How does a binder grip a surface where greasy side chains and exposed backbone lie among charged and polar groups? It has to cover the former without leaving the latter cut off from both water and hydrogen-bond partners. A site on a bacterial TfoX C-terminal domain-containing protein poses this problem, and the binder is a nanobody of 123 residues.

Target sequence: MPIDTRPVGQLKNIGPTVARRLMEIGVITRQDLEAVGPAAAYRHISANHPGKHLPVCYYLYSLEGALRDQHWNEIPEEVKRTLQEQVV

Starting nanobody: DVQLVESGGGLVQPGGSLRLSCAASGFTISTYTTSWFRQAPGKEREFIGAIHWSNGKAYYADSEKGRFTISRDNSKNTLYLQMNSLRPEDTAVYYCAAIRFDGRGPGRLLVYWGQGTLVTVSS

Here is the predicted structure of the unmutated complex.
């Protein structure tokens, strides 16, 4: 597979707010998101915005779906469980 | 002894131009994604754009209107922000940052920040 350098804001599930928060932590492209992983990306975003309620499941599923080119509500239950365990 | 030092800030009239520099020492700037941020009084820090470590390409915030250009001179180990058609709402402290994932596992983030340089746009 060629390296996917699409900006994160062009990925499925990723709107302007999430894209901005990703770029703030240095996750600029899909390649960056793949290397970091959804759980770690969420942790860094959360650390950057103390006191804000950032829905963990929404972030995890949106970011995983972005890597899979899949709508966030279509993530397999096994994958959802694995993602949730990575942030505990 | 890693350091980022911004310079070039100051007072400029609306419609003017200003070029900011961010000089890196203690590390090679081209191995990091290097970014510009700004923070206006009473507002959250705002991402402007970044040059990606892998390809040297500039990526800008969706709200950026094309008045700002980020560039990097690897021989001088320096990141630049060219600001044109400046407006009073561009008044802020401008920061540079260098960001890299540590490589020892997913999610380990290494971030260096400069101290910032003030840009005031006022007649």
């Amino acid at each position: 597979m060629p390296i996917d350098t699409r900006p994160v804001g062009q990925l499925k599930n990723i709107g302007p707010t999430v894209a901005r928060r990703l770029m703030e932590i240095g996750v600029i492209t899909r390649q960056d998101l793949e290397a970091v992983g959804p759980a770690a990306a969420y942790r860094h975003i959360s650390a950057n915005h103390p006191g804000k309620h950032l829905p963990v499941c929404y972030y995890l599923y949106s970011l995983e779906g972005a890597l899979r080119d899949q709508h966030w509500n279509e993530i397999p239950e096994e994958v959802k469980r694995t993602l949730q365990e990575q942030v505990v | 002894d890693v350091q980022l030092v911004e310079s070039g800030g100051g007072l400029v009239q609306p419609g003017g131009s200003l070029r900011l520099s961010c000089a890196a020492s203690g590390f090679t700037i081209s191995t990091y994604t290097t970014s510009w941020f700004r923070q206006a009084p009473g507002k959250e820090r705002e991402f402007i754009g970044a040059i990606h470590w892998s390809n040297g390409k500039a990526y800008y915030a969706d709200s950026e209107k094309g008045r700002f250009t980020i560039s990097r001179d690897n021989s001088k180990n320096t990141l630049y922000l060219q600001m044109n058609s400046l407006r009073p709402e561009d008044t802020a402290v401008y920061y540079c940052a260098a960001i890299r994932f540590d490589g020892r596992g997913p999610g380990r983030l290494l971030v260096y920040w400069g101290q910032g340089t003030l840009v005031t746009v006022s007649s």

All structures and changes in binding here come from computation, not experiment. Residues are numbered sequentially along each chain, not by an antibody scheme, and CDR1 to CDR3 are the nanobody's binding loops. Each mutant is compared with the parent sequence, meaning the best design so far.

Problem. Can a mutant with aspartate in place of Ser54, in CDR2, out-bind the parent sequence?

Solution. Yes, it is predicted to. Serine only grazes target Gln31, whereas aspartate forms a hydrogen bond with it, and a carboxylate is a good acceptor for a glutamine amide. Next door, binder Trp53 gains a hydrogen bond to target Asp32. Asp54 is carried forward.

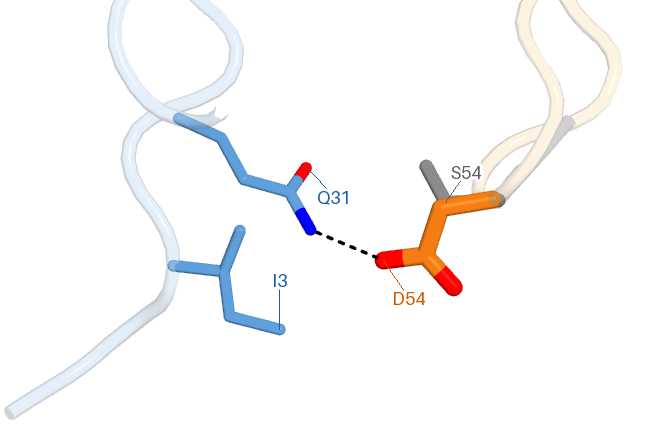
Aspartate in place of Ser54 near target Ile3 and Gln31, with the old side chain gray, the new one orange and target residues blue. Only one of the repeated predictions is pictured each time, with dashes for its possible hydrogen bonds; the text counts only contacts that most of the models share.

Problem. Claim: the mutant with tryptophan in place of Ala50, in CDR2, binds about as well as the parent sequence. True or false?

Solution. False; predicted binding is far worse. Alanine lightly brushes target Ile28. The mutant cannot be placed reliably on the target, so its contacts are unknown, though the bulky indole may simply lack room. Ala50 stays.

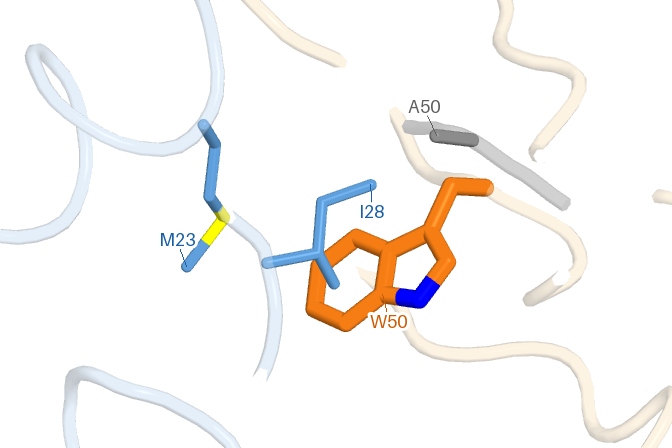
Tryptophan in place of Ala50, with target Met23 and Ile28.

Problem. What happens to binding with tyrosine in place of Ile99, in CDR3?

Solution. It is predicted to weaken. Isoleucine rests against target Ile25 and Gly26. Tyrosine keeps both contacts, reaches target Glu24 and hydrogen-bonds to its backbone, so the contacts alone do not explain the loss. Ile99 stays.

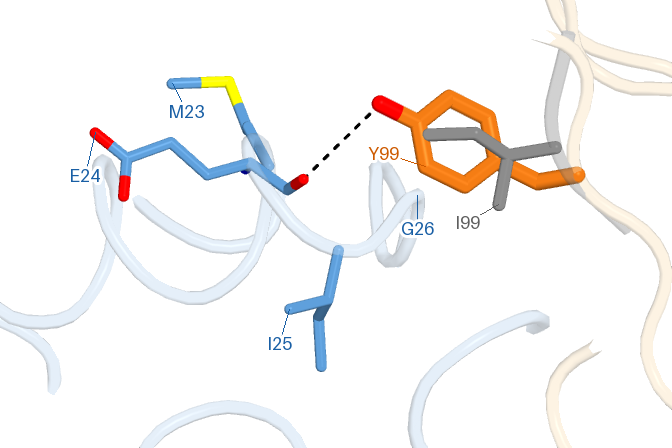
Tyrosine in place of Ile99, with target Met23 through Gly26.

Problem. Does arginine in place of Gly107, in CDR3, help or hurt?

Solution. It helps predicted binding. Glycine offers only a backbone hydrogen bond to target His44. Arginine preserves it, lies against target Val36 and hydrogen-bonds to the backbone of target Ala35, while binder Phe101 gains contact with target Ile25. A side chain here apparently covers surface that glycine leaves unused. Arg107 joins the parent sequence.

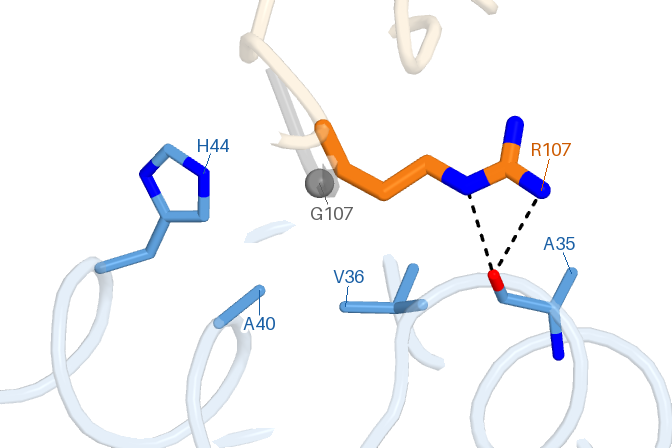
Arginine in place of Gly107, with target Ala35, Val36, Ala40 and His44.

Problem. Is binding tighter or looser with arginine in place of Phe101, in CDR3?

Solution. Much looser, by prediction. The phenyl ring covers target Ile25, Gly26, Val27 and Val36, while arginine meets only Ala35 and Val36. Hydrogen bonds also vanish between binder Tyr59 and the target's Thr5 backbone, and between the binder's Arg107 backbone and target His44. A charged group probably suits this nonpolar patch poorly. Phe101 is kept.

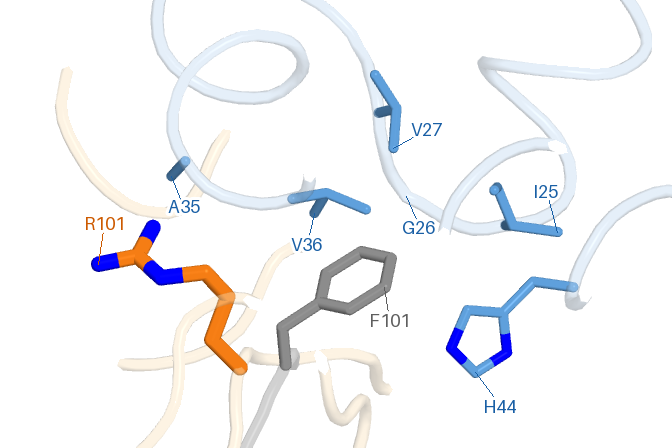
Arginine in place of Phe101, with target Ile25, Gly26, Val27, Ala35 and Val36.

Problem. Can a mutant with methionine in place of Trp53, in CDR2, out-bind the parent sequence?

Solution. No, it is predicted to fall far short. Tryptophan's indole can donate a hydrogen bond to target Asp32; methionine's side chain has no donor and finds no lasting contact. Binder Asp54 loses its bond to target Gln31 and sits near the like-charged Asp32. Binder Tyr59 also loses its bond to target Thr5, and binder Ile99 leaves target Gly26. Trp53 stays.

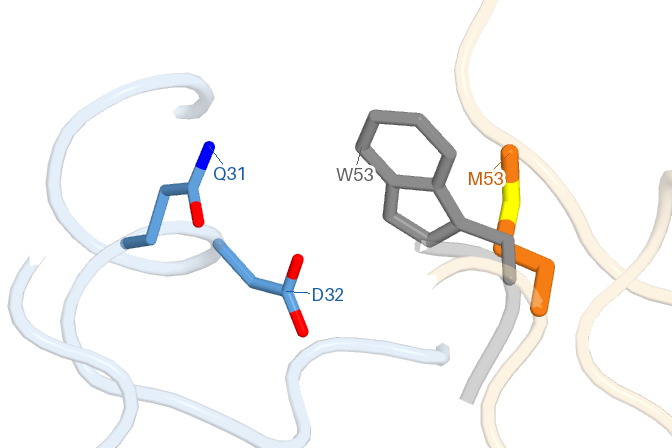
Methionine in place of Trp53, with target Gln31 and Asp32.

Problem. Claim: with arginine in place of Trp53, mutant and parent sequence bind about equally. True or false?

Solution. False; the mutant is predicted to bind worse. Arginine could in principle pair with target Asp32, yet it replaces tryptophan's hydrogen bond with no stable contact. Binder Asp54 again approaches that negative charge, and the bonds to target Gln31 and Thr5 disappear. Opposite charge evidently does not guarantee a salt bridge. The substitution is dropped.

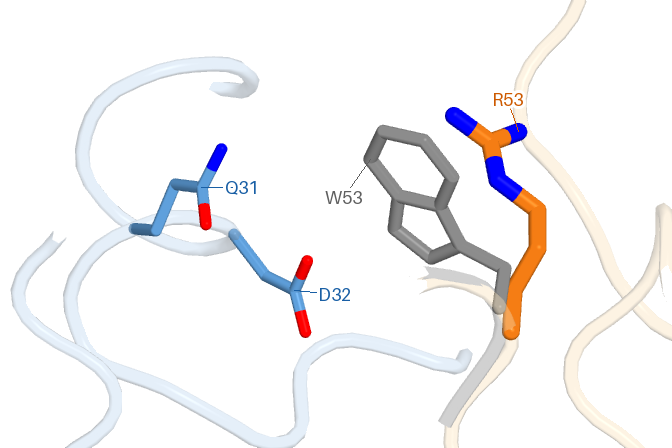
Arginine in place of Trp53, with target Gln31 and Asp32.

Problem. What happens to binding with serine in place of Trp53?

Solution. It gets much weaker in the model. Serine has a donor but is probably too short to reach target Asp32, and it holds on to nothing. Binder Asp54 lies close to that acid, and the hydrogen bonds to target Gln31, Thr5 and Ala35 are lost. The parent sequence stands.

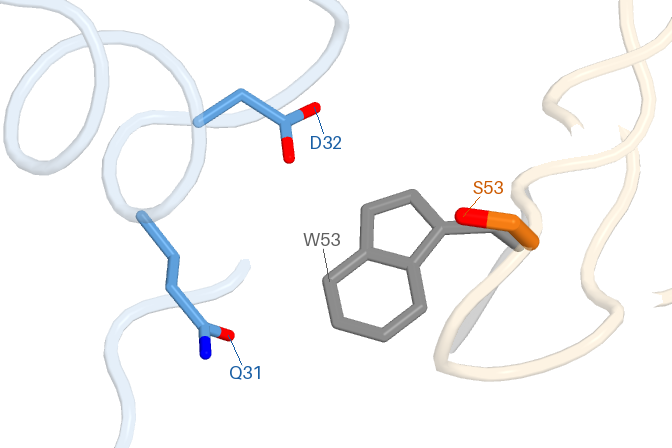
Serine in place of Trp53, with target Gln31 and Asp32.

Problem. Does tyrosine in place of Thr33, in CDR1, help or hurt?

Solution. It hurts predicted binding badly. Threonine sits against target Ile28. Tyrosine also touches target Gly26 and bonds to the backbone of target Met23, but binder Trp53, Asp54 and Tyr59 lose their hydrogen bonds to the target. The larger ring may win its own contacts by displacing CDR2. Thr33 stays.

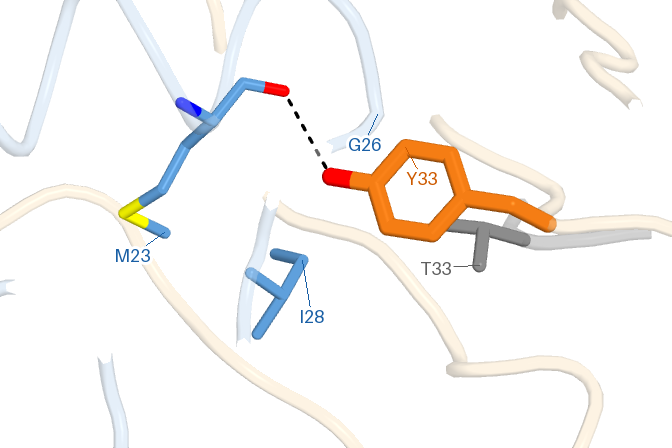
Tyrosine in place of Thr33, with target Met23, Gly26 and Ile28.

Problem. Tighter or looser binding with leucine in place of Asp54?

Solution. Looser, as computed. Aspartate both touches and hydrogen-bonds to target Gln31. Leucine, similar in shape but nonpolar, only skims it, and binder Tyr59 loses its bond to target Thr5. Shape alone seems insufficient here, and Asp54 is kept.

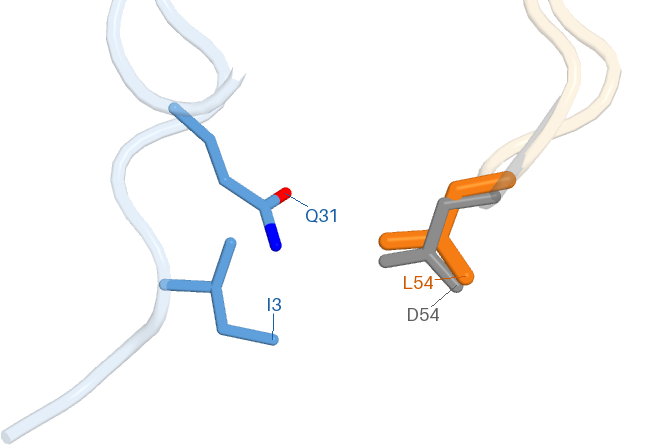
Leucine in place of Asp54, with target Ile3 and Gln31.

Problem. Can a mutant with leucine in place of Pro106, in CDR3, out-bind the parent sequence?

Solution. No, the prediction is a tie. Proline has no persistent target contact, and leucine gains one with target Ala35. However, binder Arg107 gives up its hydrogen bond to that residue and its contact with target Val36, so gain and loss plausibly cancel. Pro106 stays.

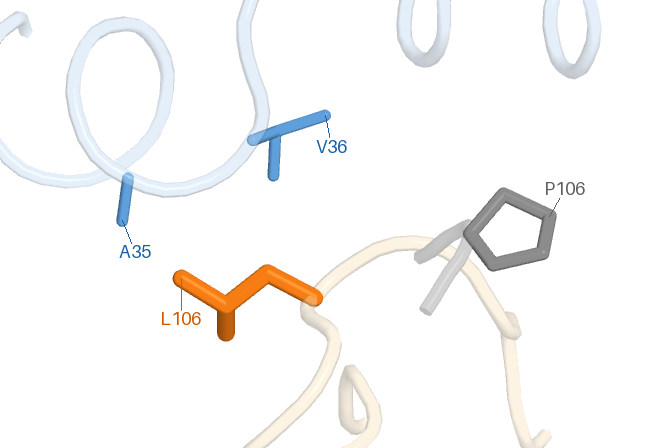
Leucine in place of Pro106, with target Ala35 and Val36 and the old binder overlaid on the new pose.

Problem. Claim: with histidine in place of Arg107, mutant and parent sequence bind about equally. True or false?

Solution. True, according to the prediction. Histidine keeps the hydrogen bonds to target Ala35 and His44 and the contact with Val36, and adds target Ala40. This suggests that arginine's full positive charge is not essential here. Arg107 remains.

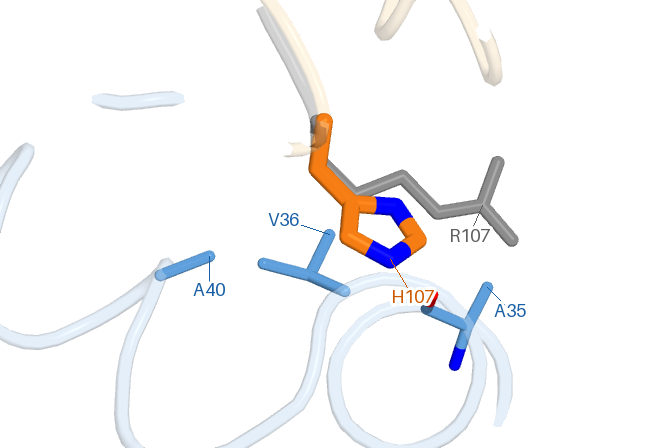
Histidine in place of Arg107, with target Ala35, Val36 and Ala40.

Problem. What happens to binding with asparagine in place of Trp53?

Solution. Predicted binding falls sharply. The amide could donate a hydrogen bond, but it settles on neither target Asp32 nor any other target residue. Binder Asp54 and Tyr59 lose their bonds too, as with methionine, arginine and serine. The indole probably both reaches Asp32 and helps seat the surrounding loop. Trp53 is kept.

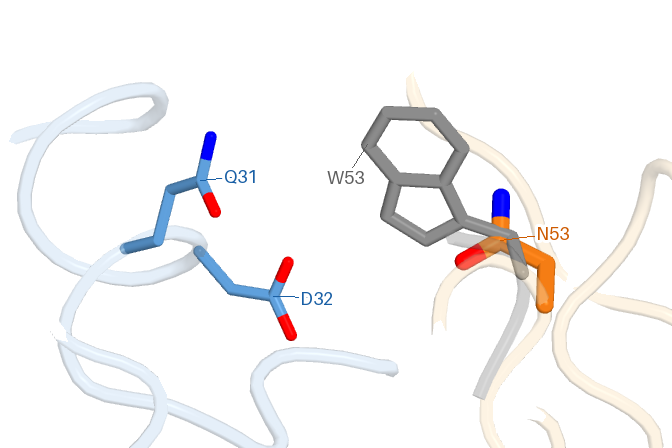
Asparagine in place of Trp53, with target Gln31 and Asp32.

Problem. Does arginine in place of Leu109, in CDR3, help or hurt?

Solution. It helps, in the model. Both side chains lie against target Ile25 and His44, so the contacts do not account for the gain. Arginine's hydrocarbon stem may stand in for leucine while its charge favors nearby target Glu24, but no salt bridge is seen. Arg109 is carried forward.

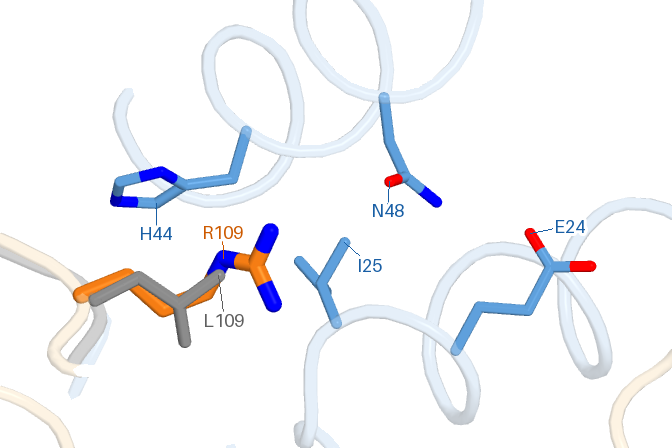
Arginine in place of Leu109, with target Glu24, Ile25, His44 and Asn48.

Problem. Tighter or looser binding with tryptophan in place of Arg107?

Solution. Neither, really, as predicted binding stays about level. Both residues cover target Ala35, Val36 and Ala40 and bond through their own backbone to target His44. The other hydrogen bond shifts along the target backbone from Ala35 to Val36. Quite different side chains seem able to do this job, and Arg107 stays.

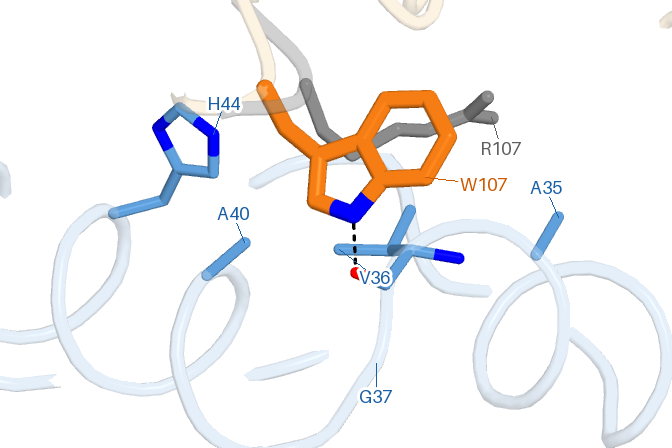
Tryptophan in place of Arg107, with target Ala35, Val36, Ala40 and His44.

Problem. Can a mutant with serine in place of Asp54, restoring the starting residue, out-bind the parent sequence?

Solution. No, its computed binding falls short. The hydrogen bond to target Gln31 fades to a glancing touch, and binder Trp53 loses its bond to target Asp32. This mirrors the first mutant and suggests that the two CDR2 neighbors work together. Asp54 remains.

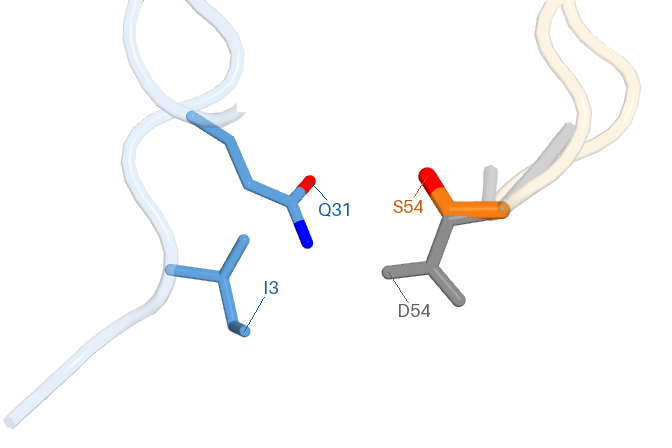
Serine in place of Asp54, with target Ile3 and Gln31.

Problem. Claim: with glutamate in place of Pro106, mutant and parent sequence bind about equally. True or false?

Solution. True; predicted binding is much the same. Proline now faintly touches target Ala40 and Arg43, and glutamate is just as tentative with target Ala40 and His44. No salt bridge to Arg43 forms, and the position appears peripheral. Pro106 is kept.

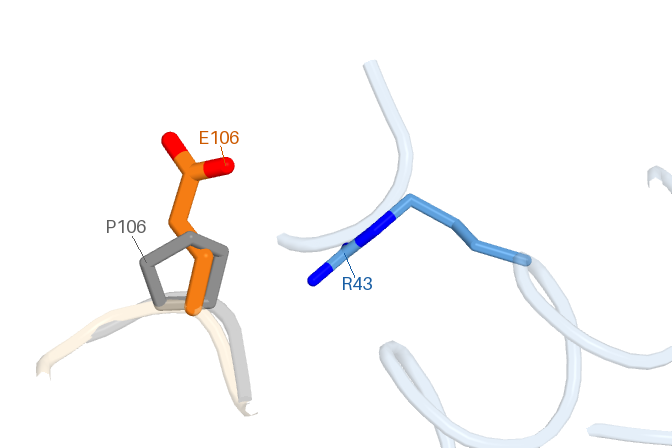
Glutamate in place of Pro106, with target Arg43.

Problem. What happens to binding with threonine in place of Tyr59, in CDR2?

Solution. It is expected to weaken. Tyrosine spreads over target Pro7, Ile28 and Thr29 and hydrogen-bonds to the Thr5 backbone. Threonine retains only Ile28, presumably for lack of reach. Binder His52 picks up contact with target Thr29, apparently too little to compensate. Tyr59 stays.

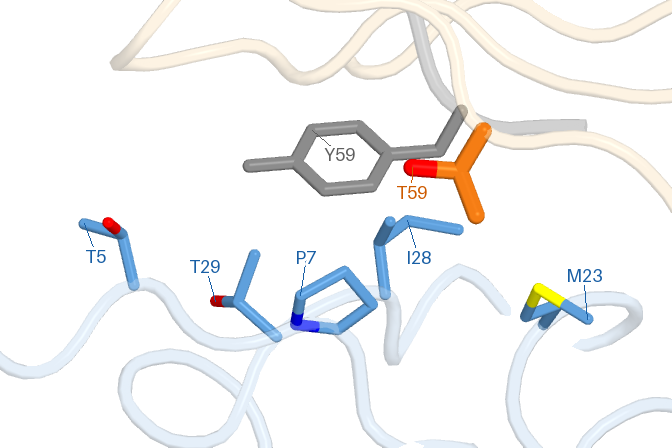
Threonine in place of Tyr59, with target Thr5, Pro7, Ile28 and Thr29.

Problem. Does threonine in place of Asp54 help or hurt?

Solution. It hurts predicted binding. Like serine, threonine scarcely meets target Gln31, and binder Trp53 loses its bond to target Asp32. Binder Arg107 also slips off target Ala40. A hydroxyl seems a poor replacement for the carboxylate, so Asp54 stays.

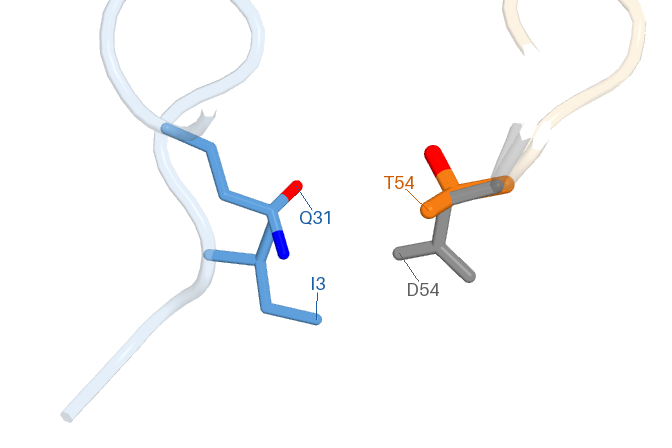
Threonine in place of Asp54, with target Ile3 and Gln31.

The best design overall has aspartate in place of Ser54, arginine in place of Gly107 and arginine in place of Leu109. It is predicted to bind far better than the starting nanobody, and its interface is modelled with confidence.

Final sequence: DVQLVESGGGLVQPGGSLRLSCAASGFTISTYTTSWFRQAPGKEREFIGAIHWDNGKAYYADSEKGRFTISRDNSKNTLYLQMNSLRPEDTAVYYCAAIRFDGRGPRRRLVYWGQGTLVTVSS

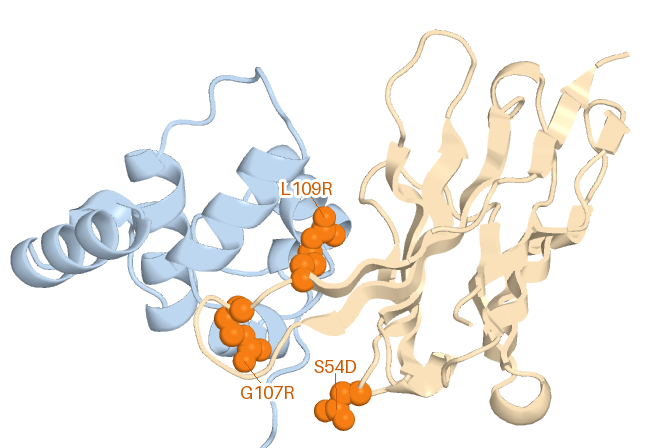
The final complex, with the target pale blue, the binder pale orange and the side chains that differ from the start as orange spheres.

The predictions favor a binder that covers the target's nonpolar stretch from Ile25 to Ile28 without crowding it. Binder Ile99 and Phe101 supply hydrophobic cover, with small residues at positions 33 and 50 beside target Ile28. In the framework, Phe37 and Phe47 lie against the target's Met23 and Glu24 region, and binder Glu44 forms a salt bridge with target Lys52, although no mutant tests their importance.

In CDR2, the predictions favor a linked set of hydrogen bonds: binder His52 and the Trp53 indole to target Asp32, the Asp54 carboxylate to target Gln31, and the long aromatic Tyr59 to the target's Thr5 backbone. In CDR3, they favor a side chain at 107 that can both pack and donate a hydrogen bond around target Ala35 and Val36, where arginine, histidine and tryptophan serve about equally. Arginine is preferred to leucine at 109, while 106 tolerates both substitutions tried.

The same predictions argue against large rings at binder positions 33 and 50, tyrosine at 99, arginine at 101, and giving up Trp53, Asp54 or Tyr59. A new contact is best judged together with what it costs elsewhere in the interface.